Binder design against a rice TF-B3 domain

The target was a TF-B3 domain-containing protein from rice (Oryza), possibly just one domain of it, and the binder was an 86-residue miniprotein. All structures and binding outcomes described here were computed from models of the complex, not measured.

Target sequence: MNETFMKQDRVYFSKEFSVNHLKPLMDDATVQIQVQALEGPSTNMILHRSTDHCCNLKKGWADFAVNNNIKLQTVCILHFYKTSHLGATIDIF

Starting binder: DPPFTKIRIFIMAGGKNIQMPIDEKFLEKLKKNKEKVVDAVRILFDGGSLDSEKYEKVKEKYKDNPDLIFFAEEVFEAMKEVLKNQ

Predicted starting complex, target first:
Amino acid sequence: MNETFMKQDRVYFSKEFSVNHLKPLMDDATVQIQVQALEGPSTNMILHRSTDHCCNLKKGWADFAVNNNIKLQTVCILHFYKTSHLGATIDIF
Amino acid sequence: DPPFTKIRIFIMAGGKNIQMPIDEKFLEKLKKNKEKVVDAVRILFDGGSLDSEKYEKVKEKYKDNPDLIFFAEEVFEAMKEVLKNQ
């Protein structure tokens, strides 16, 4: 198995965060989410809640990370929100 | 449209993230200190590795800034968890 950083293709969230903070925003176990950095256009990804109730953000994360120079040492702060759509803004440090 | 106040988290590339609800005031403090935040992260990951010596360097350099120390501690603990699973 490739245990190196595979250009991480998804972000995993803990059960506690998923249940308390993501599930209330999700109409289904799998939903489209629009993700945007402060200065960029939105990128469509998938937020998926597994049967163990842990969510993950996928289908575009690796490309988004490359395009925004997100590396192992980069810190990102995501702010999840729901309006007419499910979205997240990312502050990149 | 109704406001949807939402939870913020830290995400570290290459592993699991820190799940910490922070308020907008703390996020604004980090954004106002962006250069210091970047510097603290650079010190923590100096030489491509993470250890307690680097964390102590950050605490000493920013000892008068408790918000940066709190942030650096959370980053350090989150990365220890990532490295532990390698």

The site centred on the target strand running through C76, I77, L78 and H79, with F13, F17 and H21 to one side and D91 and F93 to the other. The starting binder paired its first strand with that strand and laid its first helix over V75, I77 and F93. Each variant was made from, and compared with, the best design so far, called the reference, which was initially the starting binder.

1. When introduced into the binder, I11V/L30V impaired predicted binding. Binder I11, in the first strand, had made a backbone hydrogen bond with target C76 and packed against L78, while L30, in the first helix, had rested on target F93. Both substitutions shortened a hydrophobic side chain and may have loosened the packing, but the variant could not be placed reliably enough to tell. It was dropped.

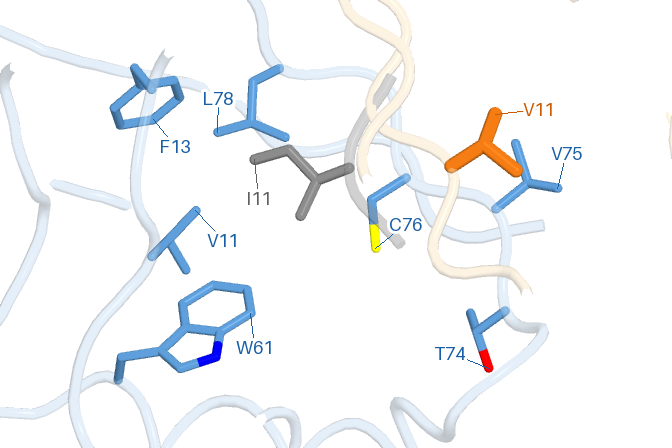
I11V beside target C76 and L78, with the old side chain in gray, the new one in orange and target residues in blue. Each close-up shows one of several predicted models, with close polar atoms joined by dashes; only those that persist from model to model count as bonds in the text.

2. For K31N/V37L, the prediction was a setback. In the first helix, K31 had formed a salt bridge with target D91, and V37 had touched target F93. Asparagine lacks the charge for that bridge and leucine needs more room than valine, but with no dependable model of the complex, neither explanation could be checked. The reference stayed.

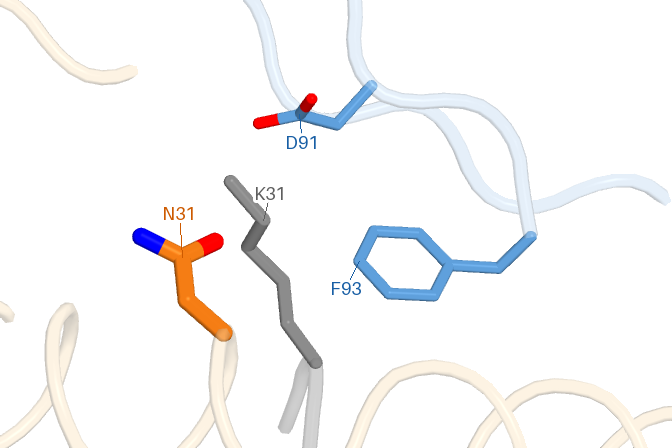
K31N with target D91 and F93.

3. Carrying K6R/A13L, the binder was predicted to bind much as before. Position 6, in the loop preceding the first strand, traded glancing contacts with target H79 and F80 for an equally faint one with H21. Binder A13 had packed against target K71 and L72, whereas the larger leucine only grazed L72 and Q73. Neither new side chain found much to hold, and neither was kept.

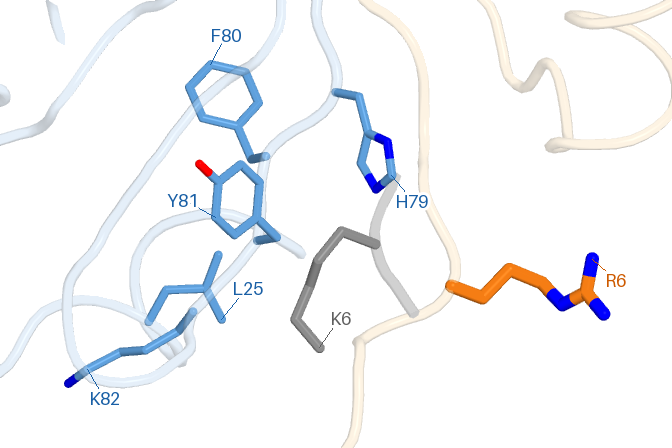
K6R near target H79 and F80.

4. With L27Y/K31R, predicted affinity rose sharply. In the first helix, L27 had contacted only target I77; tyrosine kept that contact, reached H79 and D91, and hydrogen-bonded to D91. R31 merely brushed target D91 and F93, and binder K34 took over the salt bridge to D91. Tyrosine plausibly suited this spot by offering a ring to the nonpolar surface and a hydroxyl to the acid, though the two substitutions were not tested separately. This variant became the reference. Its first strand also sat in a different register, with R8 now facing target F17 and H21.

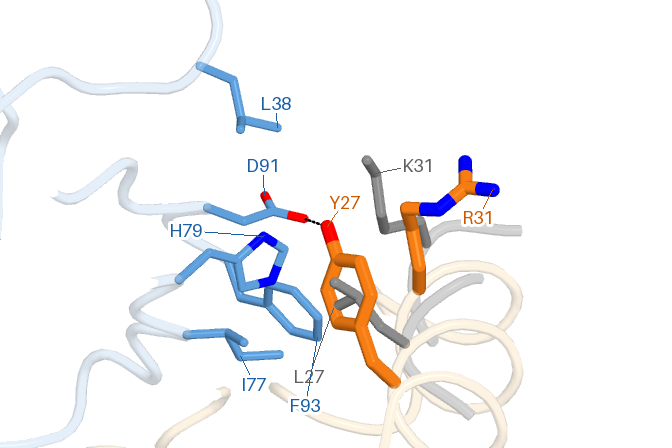
L27Y/K31R with target I77, H79, D91 and F93.

5. Following I7F/K34V, the binder was expected to bind far less tightly. In the first strand, I7 had packed on target H79, which phenylalanine hardly reached. V34 still touched target F93 but could not form the salt bridge to D91. Binder Y27 also lost its packing against D91, and L30 its contact with F93. The helix seemed to have lost part of its grip, although either substitution could have contributed. Both were discarded.

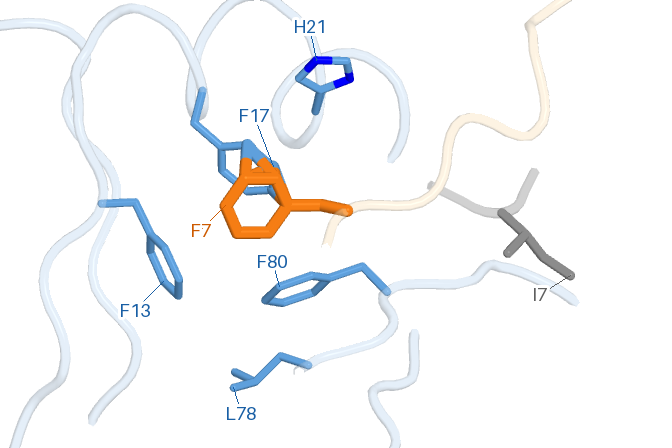
I7F with target F17, H21 and F80, the old binder superposed on the new pose.

6. Binding-wise, the K34E variant was predicted to be impaired. Glutamate kept the contact with target F93 but replaced the salt bridge with a like charge near D91. The pose shifted, and binder R8 left target F17 and H21 for H79. This single substitution supported the idea that position 34 benefits from a positive charge, in keeping with the valine variant, and K34 was retained.

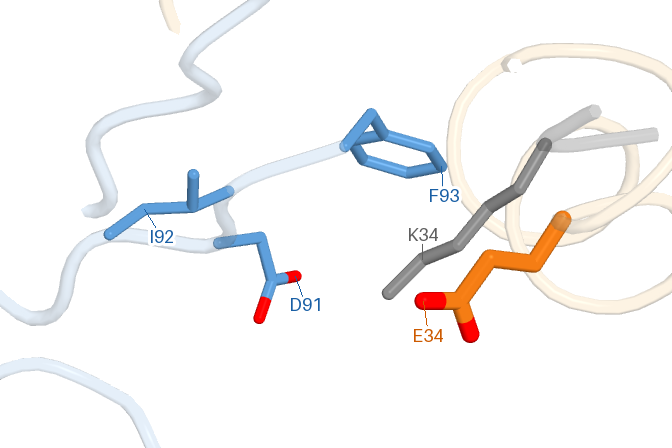
K34E beside target D91 and F93.

7. Introducing R8L/Q19Y had no appreciable effect on predicted binding. Binder R8 had packed on target F17 and H21, hydrogen-bonded to H21 and paired its backbone with F80. Leucine instead packed on F13 and F17 and paired with L78. In the second strand, Y19 preserved the glutamine's hydrogen bond to the target Y12 backbone and its contact with F13, adding S14. Binder F10 meanwhile exchanged target F13 for C76. Gains and losses may have cancelled, and the reference stood.

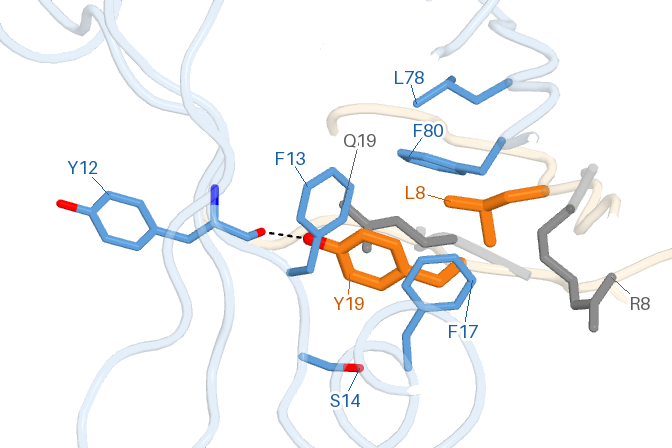
R8L/Q19Y with target Y12, F13, S14 and F17, the old binder superposed on the new pose.

8. K6E/G14P amounted to a neutral change in the model. Both positions lay in loops. Binder residue 6 moved from target L25 to F17 and H21 and hydrogen-bonded to H21, while R8 gave up its own bond to H21 and formed a salt bridge with target E16. P14 packed against target L72, which glycine had scarcely touched. The new contacts brought no net benefit, so the pair was set aside.

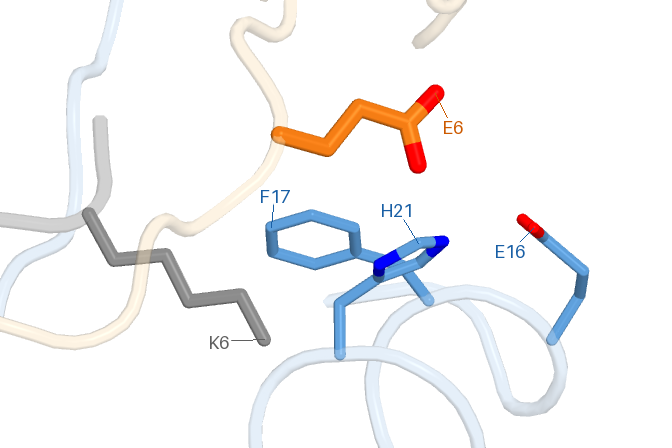
K6E with target E16, F17 and H21, the old binder superposed on the new pose.

9. With K6A, the binder was computed to bind about as readily as before. Alanine touched target H79 in place of L25, and the contacts of binder R8 and F10 thinned, losing the hydrogen bond to H21 and the packing on F13, respectively. Since arginine, glutamate and alanine had all been tolerated, position 6 seemed to demand neither charge nor length. Lysine stayed.

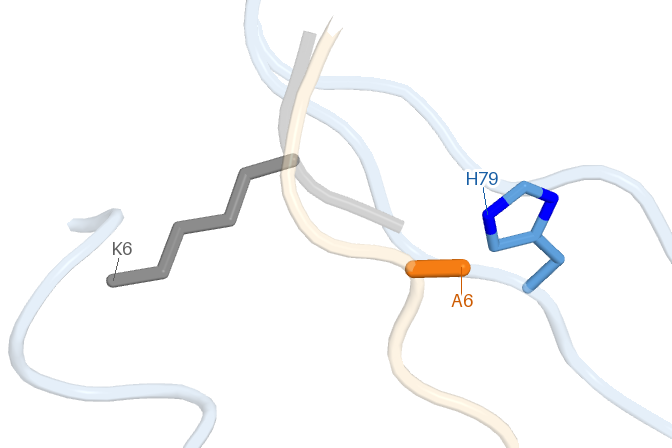
K6A near target H79, the old binder superposed on the new pose.

10. In the case of I7Y, predicted affinity stayed put. Tyrosine covered target I77 as well as H79, but binder R8 again lost its hydrogen bond to H21, and F10 its contact with F13. An aromatic ring could evidently fit at position 7, which pointed toward K34V as the likelier culprit in variant 5. The substitution was not carried forward.

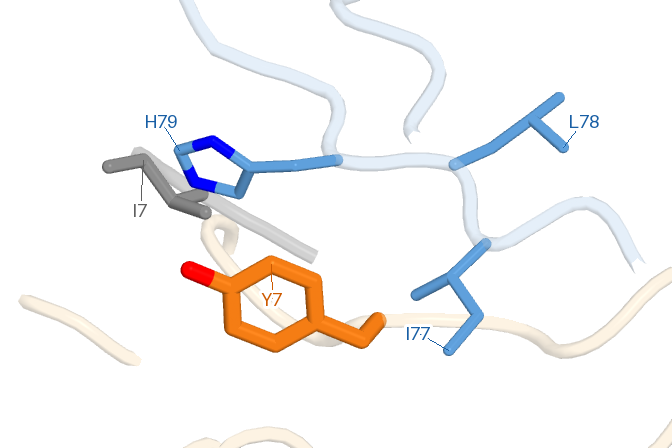
I7Y against target I77 and H79, the old binder superposed on the new pose.

11. After R8K/P21S, the modelled binder held the target much less tightly. K8 touched only target H21, without the arginine's hydrogen bond, F17 contact or backbone pairing with F80. Binder P21, in the second strand, had packed on target F17, whereas serine made no lasting contact. The pose shifted, and the bond from binder Q19 to the Y12 backbone and the K34 salt bridge to D91 both disappeared. Removing two contacts with F17 at once may have unseated the binder. The variant was rejected.

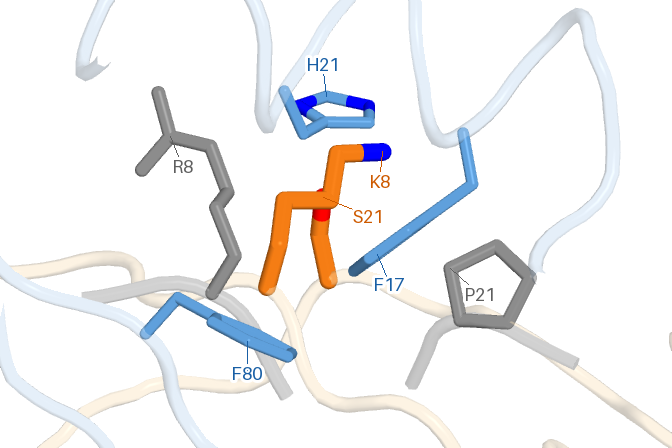
R8K/P21S with target F17, H21 and F80.

12. In terms of predicted binding, M12F/Y27L was a step down. In the first strand, F12 kept the methionine's packing on target V11 and W61 and its backbone bond to C76, and added packing on C76 and L78. L27 still touched target I77 and H79 but lost D91, and the K34 salt bridge and the Q19 bond to target Y12 also went. The result fitted a role for Y27 in engaging D91, though a cost from F12 could not be excluded. The reference was unchanged.

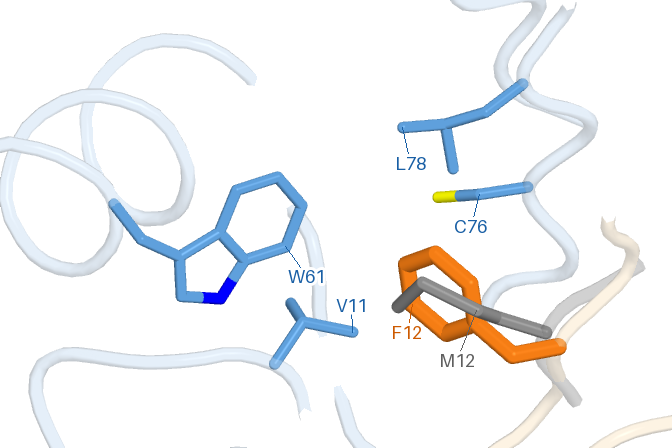
M12F with target V11, W61, C76 and L78.

13. Once introduced, I7R/M12Q improved predicted binding. R7 spanned target I77 and H79, presumably using the aliphatic part of its long side chain. Q12 left target V11 and W61, and its backbone bonded to Q73 instead of C76. The pose shifted, bringing binder F10 onto V11 and into backbone pairing with C76, and A13 onto Q73. A polar residue at 12 may have favored this new register, but neither substitution was isolated. This became the reference.

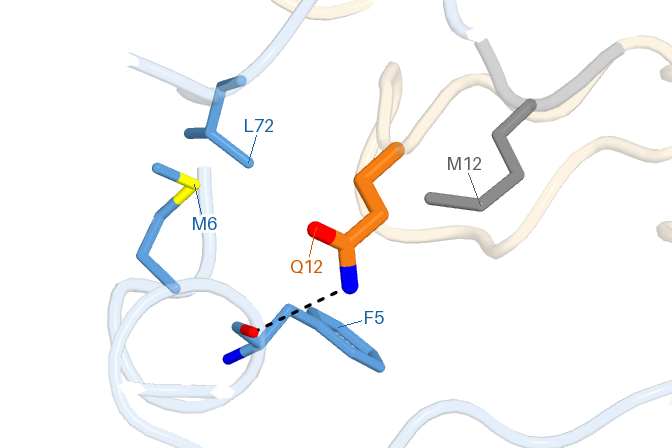
M12Q with target F5, M6 and L72, the old binder superposed on the new pose.

14. R8L on its own was a predicted improvement. In this reference, R8 had formed a salt bridge with target E16 and packed on F17. Leucine gave up the bridge, kept the backbone bond to L78 and packed against both F13 and F17, while binder P21 gained contact with F17. Covering these aromatic rings was probably worth more than the ion pair. The same substitution had been neutral in variant 7, so its benefit may have depended on the new register or been masked by Q19Y. The variant became the reference.

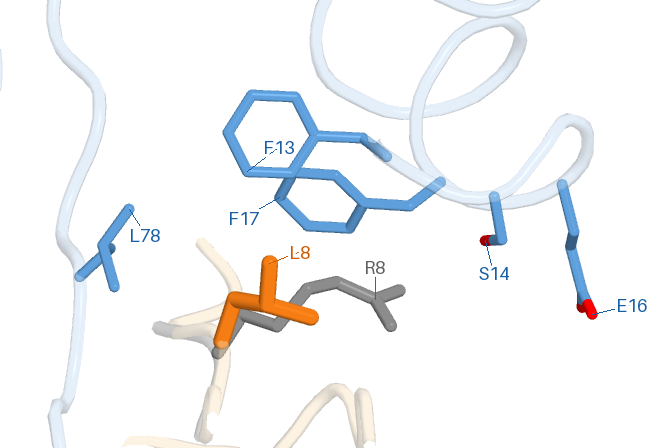
R8L with target F13, E16, F17 and L78.

15. Bearing F10Y/I22S, the binder was predicted to bind far less readily. Binder F10 had packed on target V11 and paired with C76; Y10 moved to F13, F17 and L78 and paired with L78. In the second strand, serine lost the faint contact of I22 with target I77. The pose shifted, taking binder R7 off I77, and I11 and A13 off Q73. The added hydroxyl may have disturbed the register, or losing isoleucine may have weakened the binder's own packing. Neither was kept.

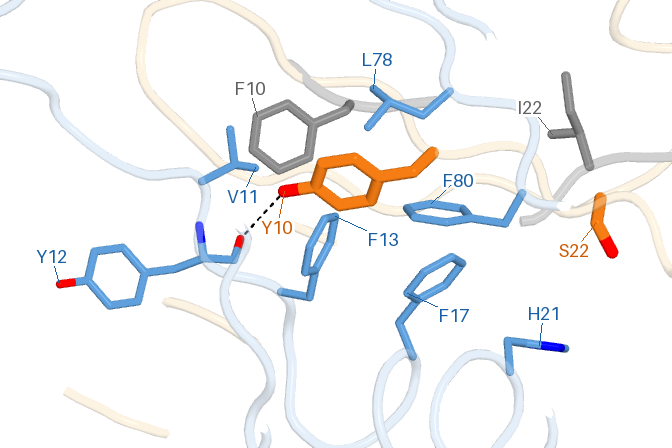
F10Y/I22S with target V11, F13, F17 and L78, the old binder superposed on the new pose.

16. With R7Y, affinity was expected to remain about the same. Tyrosine packed on target I77 and H79 just as arginine had, and only the contact of binder K6 with target H21 was lost. Positive charge at position 7 therefore seemed dispensable, hinting that M12Q had mattered more in variant 13. Arginine was retained.

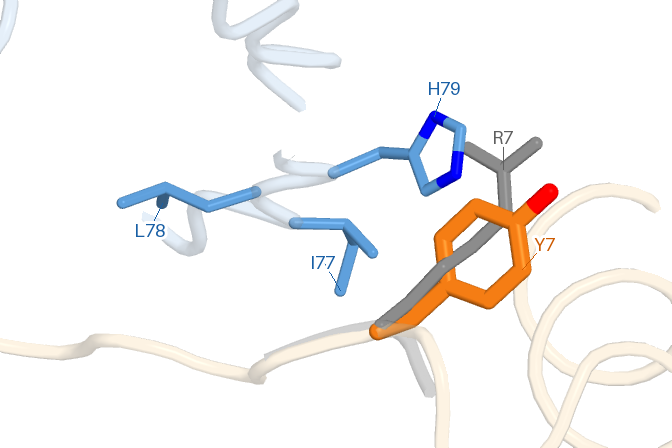
R7Y against target I77 and H79.

The best design was variant 14, which carried I7R/R8L/M12Q/L27Y/K31R. It was predicted to bind far better than the starting binder, and its interface was modelled with confidence.

Final binder: DPPFTKRLIFIQAGGKNIQMPIDEKFYEKLRKNKEKVVDAVRILFDGGSLDSEKYEKVKEKYKDNPDLIFFAEEVFEAMKEVLKNQ

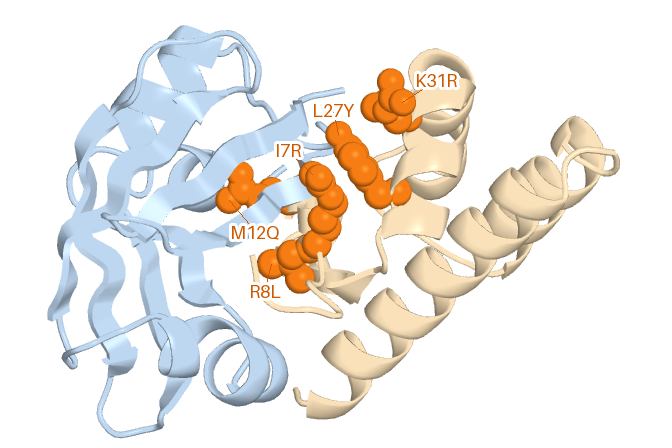
The final complex, with the target in pale blue, the binder in pale orange and the side chains that differ from the start as orange spheres.

Overall, the predictions favored a binder strand paired through residues 8, 10 and 12 with target L78, C76 and Q73. In that register, the preferred side chains were leucine at 8 against target F13 and F17, phenylalanine at 10 against V11, and probably polar glutamine at 12. Binder P21 helped cover F17, and Q19 bonded to the target backbone at Y12 and S14. On the helix, the models favored Y27 and a positive residue at 34, both engaging target D91, with hydrophobic L30, V37, V38 and V41 over F93 and V75. Position 6 was permissive, and position 7 accepted arginine or tyrosine across I77 and H79.

The clearest thing to avoid was an acid at binder position 34. The predictions also argued, from paired substitutions only, against removing the charge at 34 or the tyrosine at 27, shortening I11 and L30, putting serine at 21 or 22, and making the changes K31N/V37L, R8K or F10Y.